Client: How does a nanobody grip a site where greasy and aromatic side chains, which shed water readily, sit beside a charged loop and a strand whose backbone needs hydrogen bonds? The target is a DUF5678 domain-containing protein.

Target: MSKSHDWIEKERKTLRKKYPEKVILVCESKVVKVFDTPANIQEVFKEADKICGEKDWSWAYISATEERMILWH

Starting nanobody: EVQLVESGGGLVQPGGSLTLSCAASGFTFSDYDMAWYRQAPGKKRELVAYIGVDGITDYMKSVKGRFTISRDNAKNSVYLQMNSLRAEDTAVYYCAAGYGGSKPQYWGQGTLVTVSS

Predicted starting complex, target first:
């Protein structure tokens, strides 16, 4: 039940074009920070608290070619 | 009703080990990223360890190499193995859950870990 998560999924095709192979941080229906991969999760959470405050936020990895692949083992 | 219940805290000497457990119920556990936070007296709550739905982990610098987070989706549980404990690890440890990549939405009540001679 995250508005930011839902926004990312709705916009994923556009985000894939803009931020391929990047980690993005979203709050208020916009990308507020972009991280190179591999991303440091501690840094992502810290930046989320700093930029988004008490607002709902989500991060996501944006694959250039495929969404999440369980078969990548 | 969502519940996260921590256990395994206690008093331990420096250099000792503890395993914390967190049992989850009331949500689809495999859809949630899980994390351990801690809060020492007079300090802000801090992210100690993270494990994603895909099994990717991350740790705060001061615990990397000493602590290991793991999850068992069949048991709806997340664990924190704490080795080589130090006085500065003394804190209340909280289990937290956030829907895939989101700000944590659910929190446990916490379990106290005291590292003292």
């Amino acid at each position: 039940m995250s508005k930011s998560h839902d926004w990312i999924e709705k916009e994923r095709k556009t985000l894939r074009k803009k931020y391929p192979e990047k980690v993005i941080l979203v709050c208020e229906s916009k990308v507020v920070k972009v991280f190179d991969t591999p991303a440091n999760i501690q840094e992502v959470f810290k930046e989320a608290d700093k930029i988004c405050g008490e607002k709902d936020w989500s991060w996501a990895y944006i694959s250039a070619t495929e969404e999440r692949m369980i078969l990548w083992h | 009703e969502v519940q996260l219940v921590e256990s395994g805290g206690g008093l331990v000497q420096p250099g000792g080990s503890l395993t914390l457990s967190c049992a989850a119920s009331g949500f689809t556990f495999s859809d949630y990223d899980m994390a351990w936070y801690r809060q020492a007296p007079g300090k802000k709550r801090e992210l100690v360890a993270y494990i994603g739905v895909d099994g990717i982990t991350d740790y705060m610098k001061s615990v990397k190499g000493r602590f290991t987070i793991s999850r068992d989706n069949a048991k709806n549980s997340v664990y924190l193995q704490m080795n080589s404990l130090r006085a500065e690890d003394t804190a209340v440890y909280y289990c937290a859950a956030g829907y895939g990549g989101s700000k944590p939405q659910y929190w446990g009540q916490g379990t106290l870990v005291t590292v003292s001679s």

Consultant: It has to cover the nonpolar surface while leaving polar groups satisfied. All structures and effects here are predicted, with no measurements behind them. Numbering runs sequentially along each chain, following no antibody scheme.

Client: In the binder's CDR3, Ser102 hydrogen-bonds to target Ser2 and Ser58. What does Ser102Arg do?

Consultant: It ranks far worse than the start, which remains the baseline. No reliable binding pose emerges, perhaps because arginine is too long to replace a small hydroxyl held close to the target.

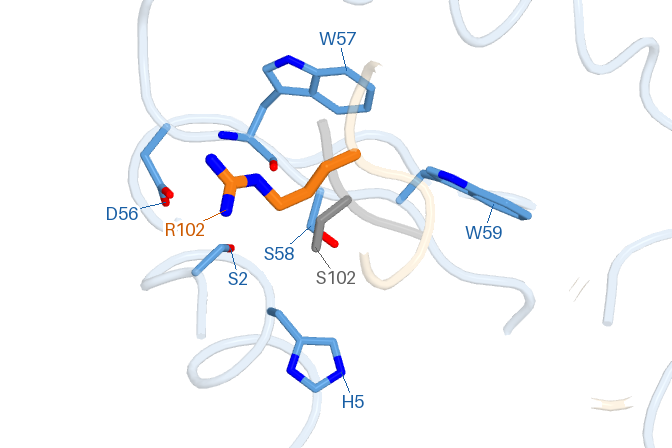
Ser102Arg near target Ser2 and Ser58, with the old side chain gray, the new one orange and target residues blue. Each close-up shows one of several predicted models, with close polar atoms joined by dashes; a bond that most other predictions lack is treated as absent in the text.

Client: Next door, binder Lys103 lies against target Trp57, pairs backbones with it, and hydrogen-bonds to the backbone of target Glu54. What about Lys103Met?

Consultant: Predicted affinity falls steeply, so lysine stays. The variant cannot be placed with confidence. Methionine offers a similar flexible chain without the charged amine, which suggests that the amine matters.

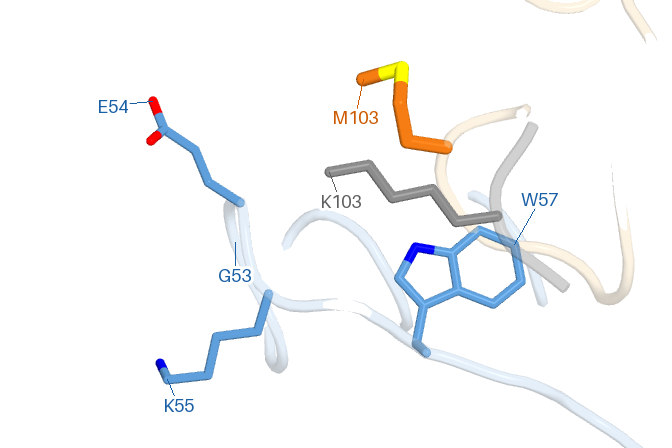
Lys103Met, laid onto the earlier design's pose, near target Glu54, Lys55 and Trp57.

Client: Binder Asp58 in CDR2 touches target Ile41 and hydrogen-bonds to the backbone of Ile41 and Gln42. How does Asp58Ser fare?

Consultant: It ranks better and becomes the baseline. Serine keeps the Ile41 contact but loses the hydrogen bonds. Those bonds may not have repaid the cost of stripping water from a carboxylate beside a hydrophobic residue.

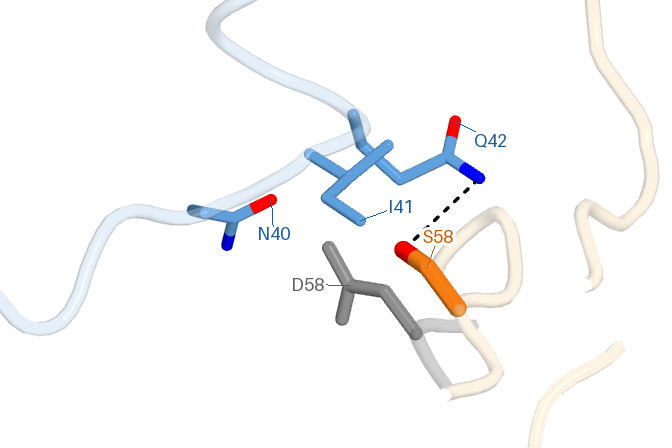
Asp58Ser beside target Asn40, Ile41 and Gln42.

Client: Binder Tyr32 in CDR1 has no lasting target contact. What happens with Tyr32Asp?

Consultant: It is predicted to bind far worse and is dropped. Aspartate makes no lasting contact either, so the contacts don't explain the loss. The ring might support the binder's own loops.

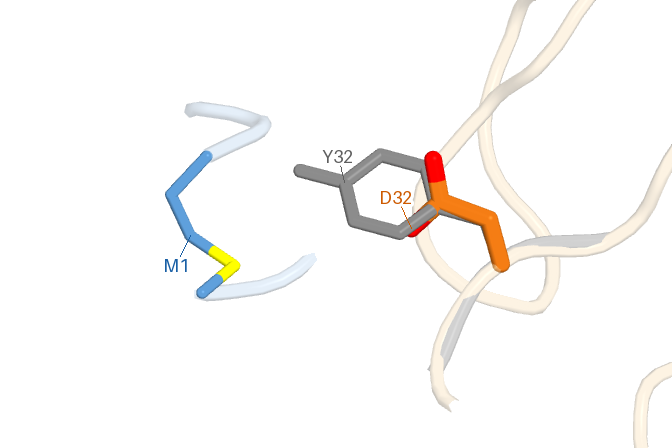
Tyr32Asp with target Met1.

Client: And Tyr50Trp+Gln105Thr? Binder Tyr50 in CDR2 rests on target Ile41 and Phe45, while Gln105 in CDR3 grazes target Met1, Ser2 and Asp56.

Consultant: The pair is predicted to stabilize the complex, and both substitutions carry forward. Trp50 keeps the old contacts and reaches target Trp59, Thr105 has no consistent partner, and binder Pro104 now meets target Phe45. The larger ring plausibly covers more hydrophobic surface, but neither substitution can be credited alone.

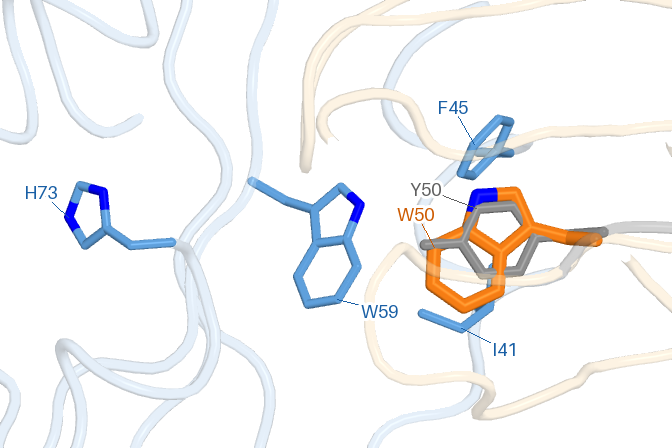
Tyr50Trp among target Ile41, Phe45 and Trp59.

Client: Binder Ser58 sits against target Ile41. What does Ser58Thr change?

Consultant: The variant ranks far worse, so serine is retained. Threonine still touches Ile41, and binder Gly101 gains a backbone hydrogen bond to target Trp59, so the contacts offer no explanation. Branching close to the backbone may fit poorly here.

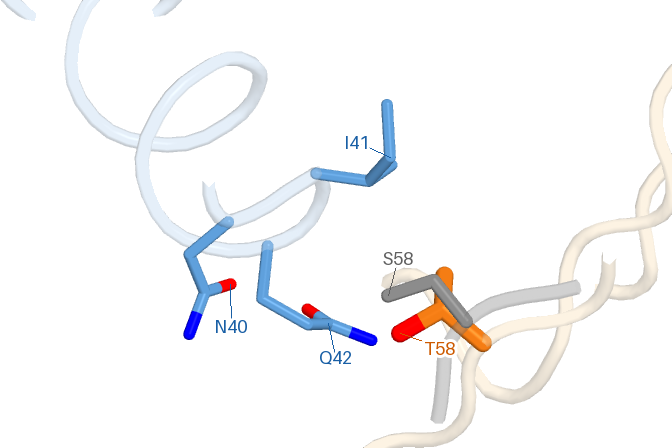
Ser58Thr beside target Asn40, Ile41 and Gln42.

Client: Gly100 in the binder's CDR3 just brushes target His5. How about Gly100Phe?

Consultant: Predicted affinity rises, making this the baseline. Phenylalanine settles against His5, probably burying surface that glycine, with no side chain, leaves open.

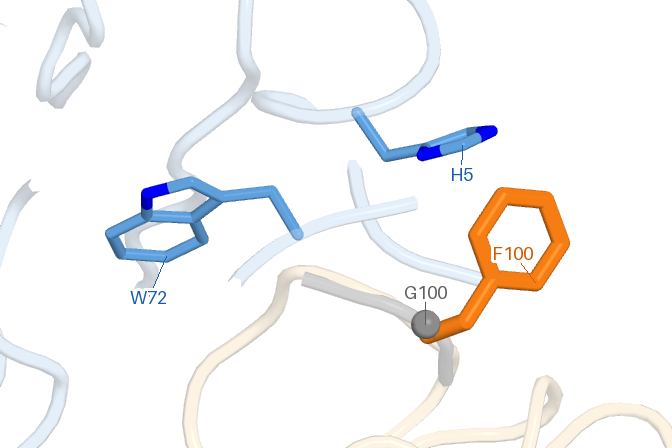
Gly100Phe with target His5 and Trp72.

Client: Binder Val53 in CDR2 has no regular partner on the target. What comes of Val53Arg?

Consultant: It ranks about the same, and valine stays. Arginine finds no partner either, so its charge presumably remains in water.

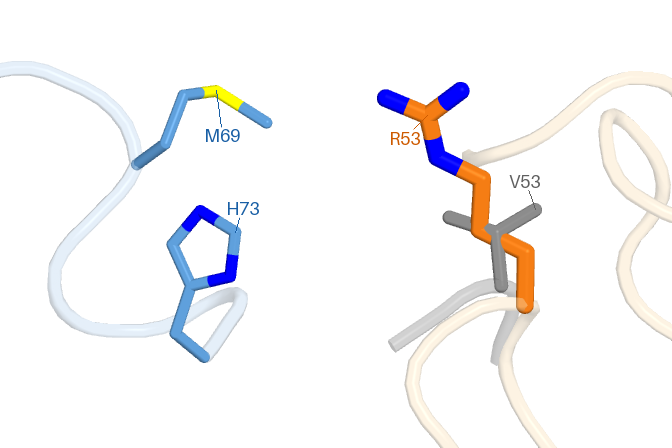
Val53Arg with target Met69 and His73.

Client: Binder Tyr99 in CDR3 leans on target Met1 and His5. What about Tyr99Phe?

Consultant: Predicted affinity is essentially unchanged, and the baseline keeps tyrosine. Phenylalanine makes the same contacts, suggesting that the hydroxyl adds little.

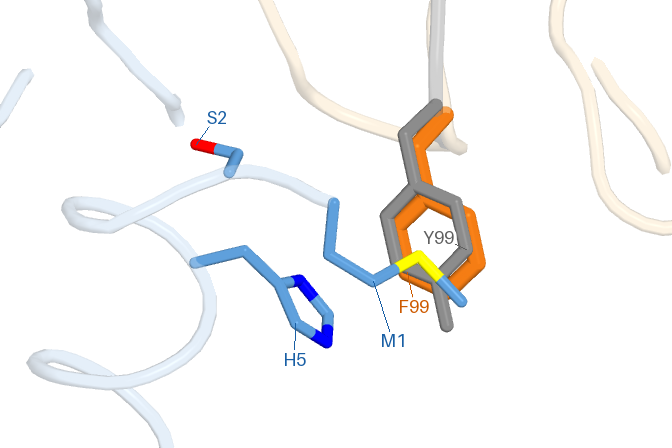
Tyr99Phe near target Met1, Ser2 and His5.

Client: How does Asp54Gln+Lys103Phe fare? Binder Asp54 in CDR2 lacks a persistent contact, while Lys103 now lies along target Lys55 and Trp57, still pairing backbones with Trp57.

Consultant: Together they are predicted to destabilize the complex severely, and neither is kept. The pose becomes uncertain. Losing the amine would fit the methionine result, although this variant cannot separate the two substitutions.

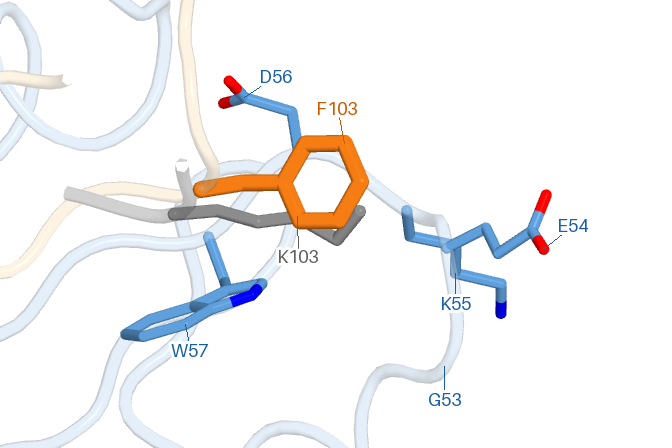
Lys103Phe near target Glu54, Lys55, Asp56 and Trp57.

Client: And Lys103Trp alone, replacing that same lysine against target Lys55 and Trp57?

Consultant: It is predicted to bind far worse, leaving the baseline intact. No dependable pose is found. Since neither a flexible nonpolar chain nor a ring replaces lysine, its positive charge may suit the loop bearing target Glu54 and Asp56.

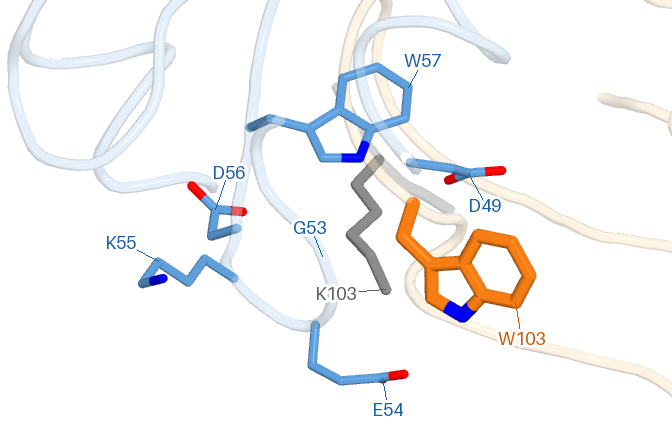
Lys103Trp, laid onto the earlier design's pose, near target Glu54, Lys55, Asp56 and Trp57.

Client: What does Ser58Pro do to the binder, where serine touches target Ile41?

Consultant: Predicted affinity falls sharply, and serine stays. The binder's placement is unresolved. Proline restricts the backbone and removes its amide hydrogen, which could distort this stretch of CDR2.

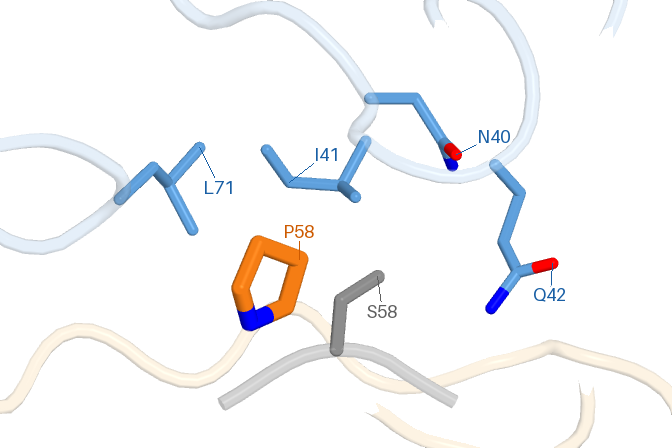
Ser58Pro, laid onto the earlier design's pose, near target Asn40, Ile41 and Gln42.

Client: In the binder's CDR2, Ile56 contacts target Ile70, and Tyr59 skims target Gln42. What about Ile56Glu+Tyr59Phe?

Consultant: The pair ranks level with the baseline and is not adopted. Glu56 loses the Ile70 contact, while Phe59 still skims Gln42. That Ile70 contact seems dispensable, unless the substitutions offset each other.

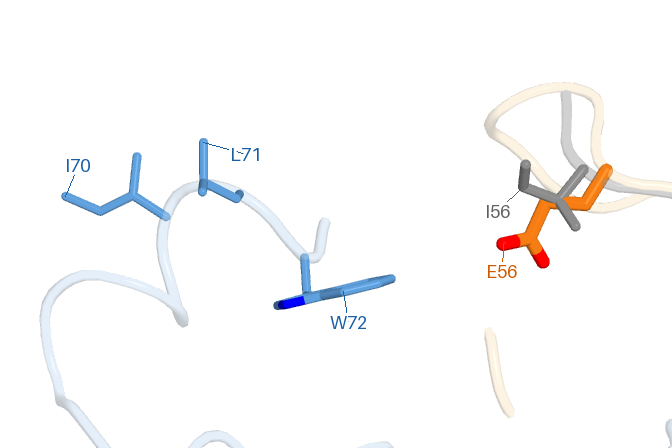
Ile56Glu with target Ile70, Leu71 and Trp72.

Client: And Ser58Glu, at the binder's serine against target Ile41?

Consultant: It ranks far worse and is set aside. There is no trustworthy pose to inspect. Glutamate restores the original aspartate's charge on a longer chain, so both size and water removal may count against it.

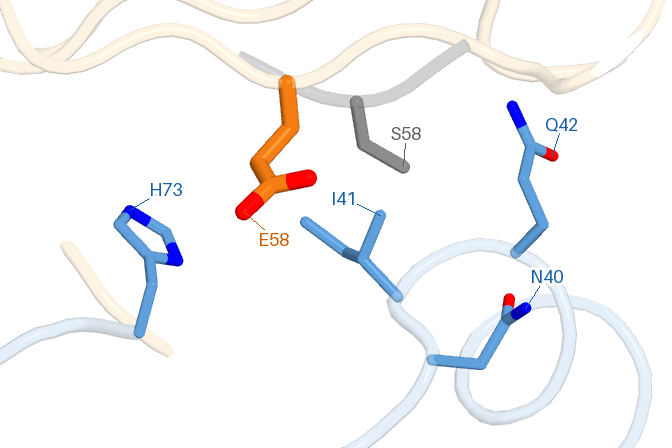
Ser58Glu near target Asn40, Ile41 and Gln42.

Client: Binder Asp54 has no settled target contact. How does Asp54Tyr compare?

Consultant: It is predicted to bind about as well, so aspartate remains. Tyrosine gains no steady contact, although binder Ser102 picks up a hydrogen bond to target Ser2. This tolerance points toward Lys103Phe as the likelier cause of the loss with Asp54Gln+Lys103Phe.

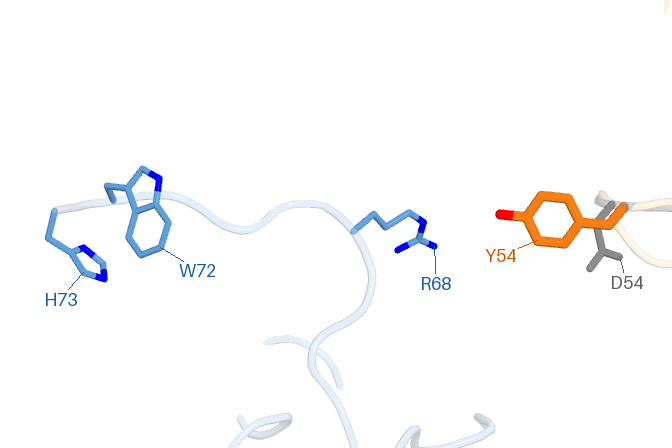
Asp54Tyr with target Arg68, Trp72 and His73.

Client: What about Ile56Val, shortening the binder side chain that meets target Ile70?

Consultant: Predicted affinity holds steady, and isoleucine stays. Valine loses Ile70 and only grazes target Trp72, again suggesting that this contact contributes little.

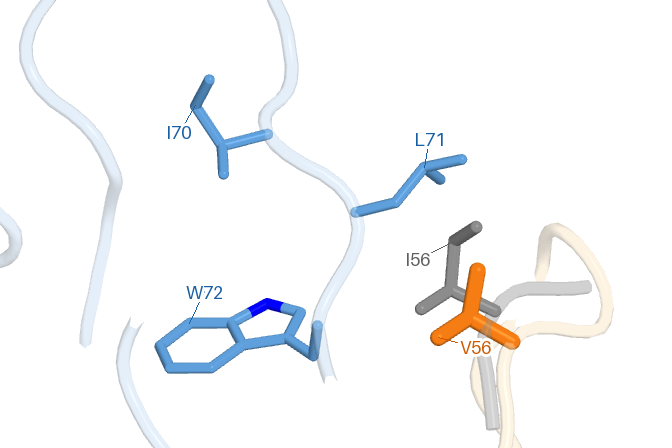
Ile56Val with target Ile70, Leu71 and Trp72.

Client: Which design is best overall?

Consultant: The one carrying Asp58Ser+Tyr50Trp+Gln105Thr+Gly100Phe. It ranks far better than the start, and its interface is predicted with confidence.

Its sequence: EVQLVESGGGLVQPGGSLTLSCAASGFTFSDYDMAWYRQAPGKKRELVAWIGVDGITSYMKSVKGRFTISRDNAKNSVYLQMNSLRAEDTAVYYCAAGYFGSKPTYWGQGTLVTVSS

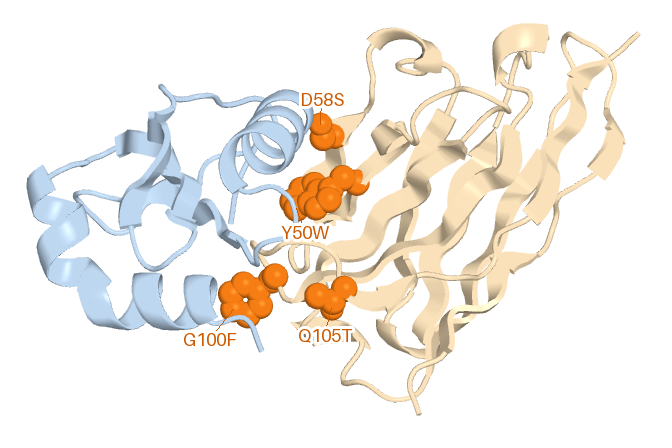
The whole final complex, with the target pale blue, the binder pale orange and side chains that differ from the start as orange spheres.

Client: So what does this target want from a binder?

Consultant: The predictions favor hydrophobic cover for target Ile41, Phe45 and Trp59. Binder Trp50 spans that patch, with framework Leu47 and CDR3 Pro104 also meeting Phe45, though tryptophan's advantage is seen only alongside Thr105. They also favor aromatic rings at binder positions 99 and 100 against target His5, with either tyrosine or phenylalanine at 99.

The polar grip comes from CDR3, where Gly101 and Lys103 pair backbones with target Trp59 and Trp57, respectively. There the predictions favor lysine at 103 over methionine or an aromatic, and serine at 102, bonded to target Ser58, over arginine.

At the binder's own position 58, they favor a small, neutral serine over aspartate, and strongly disfavor threonine, proline and glutamate. Binder positions 53, 54, 56 and 59 look more forgiving. Lack of contact does not make a position free, however: the predictions also argue against replacing binder Tyr32 with aspartate.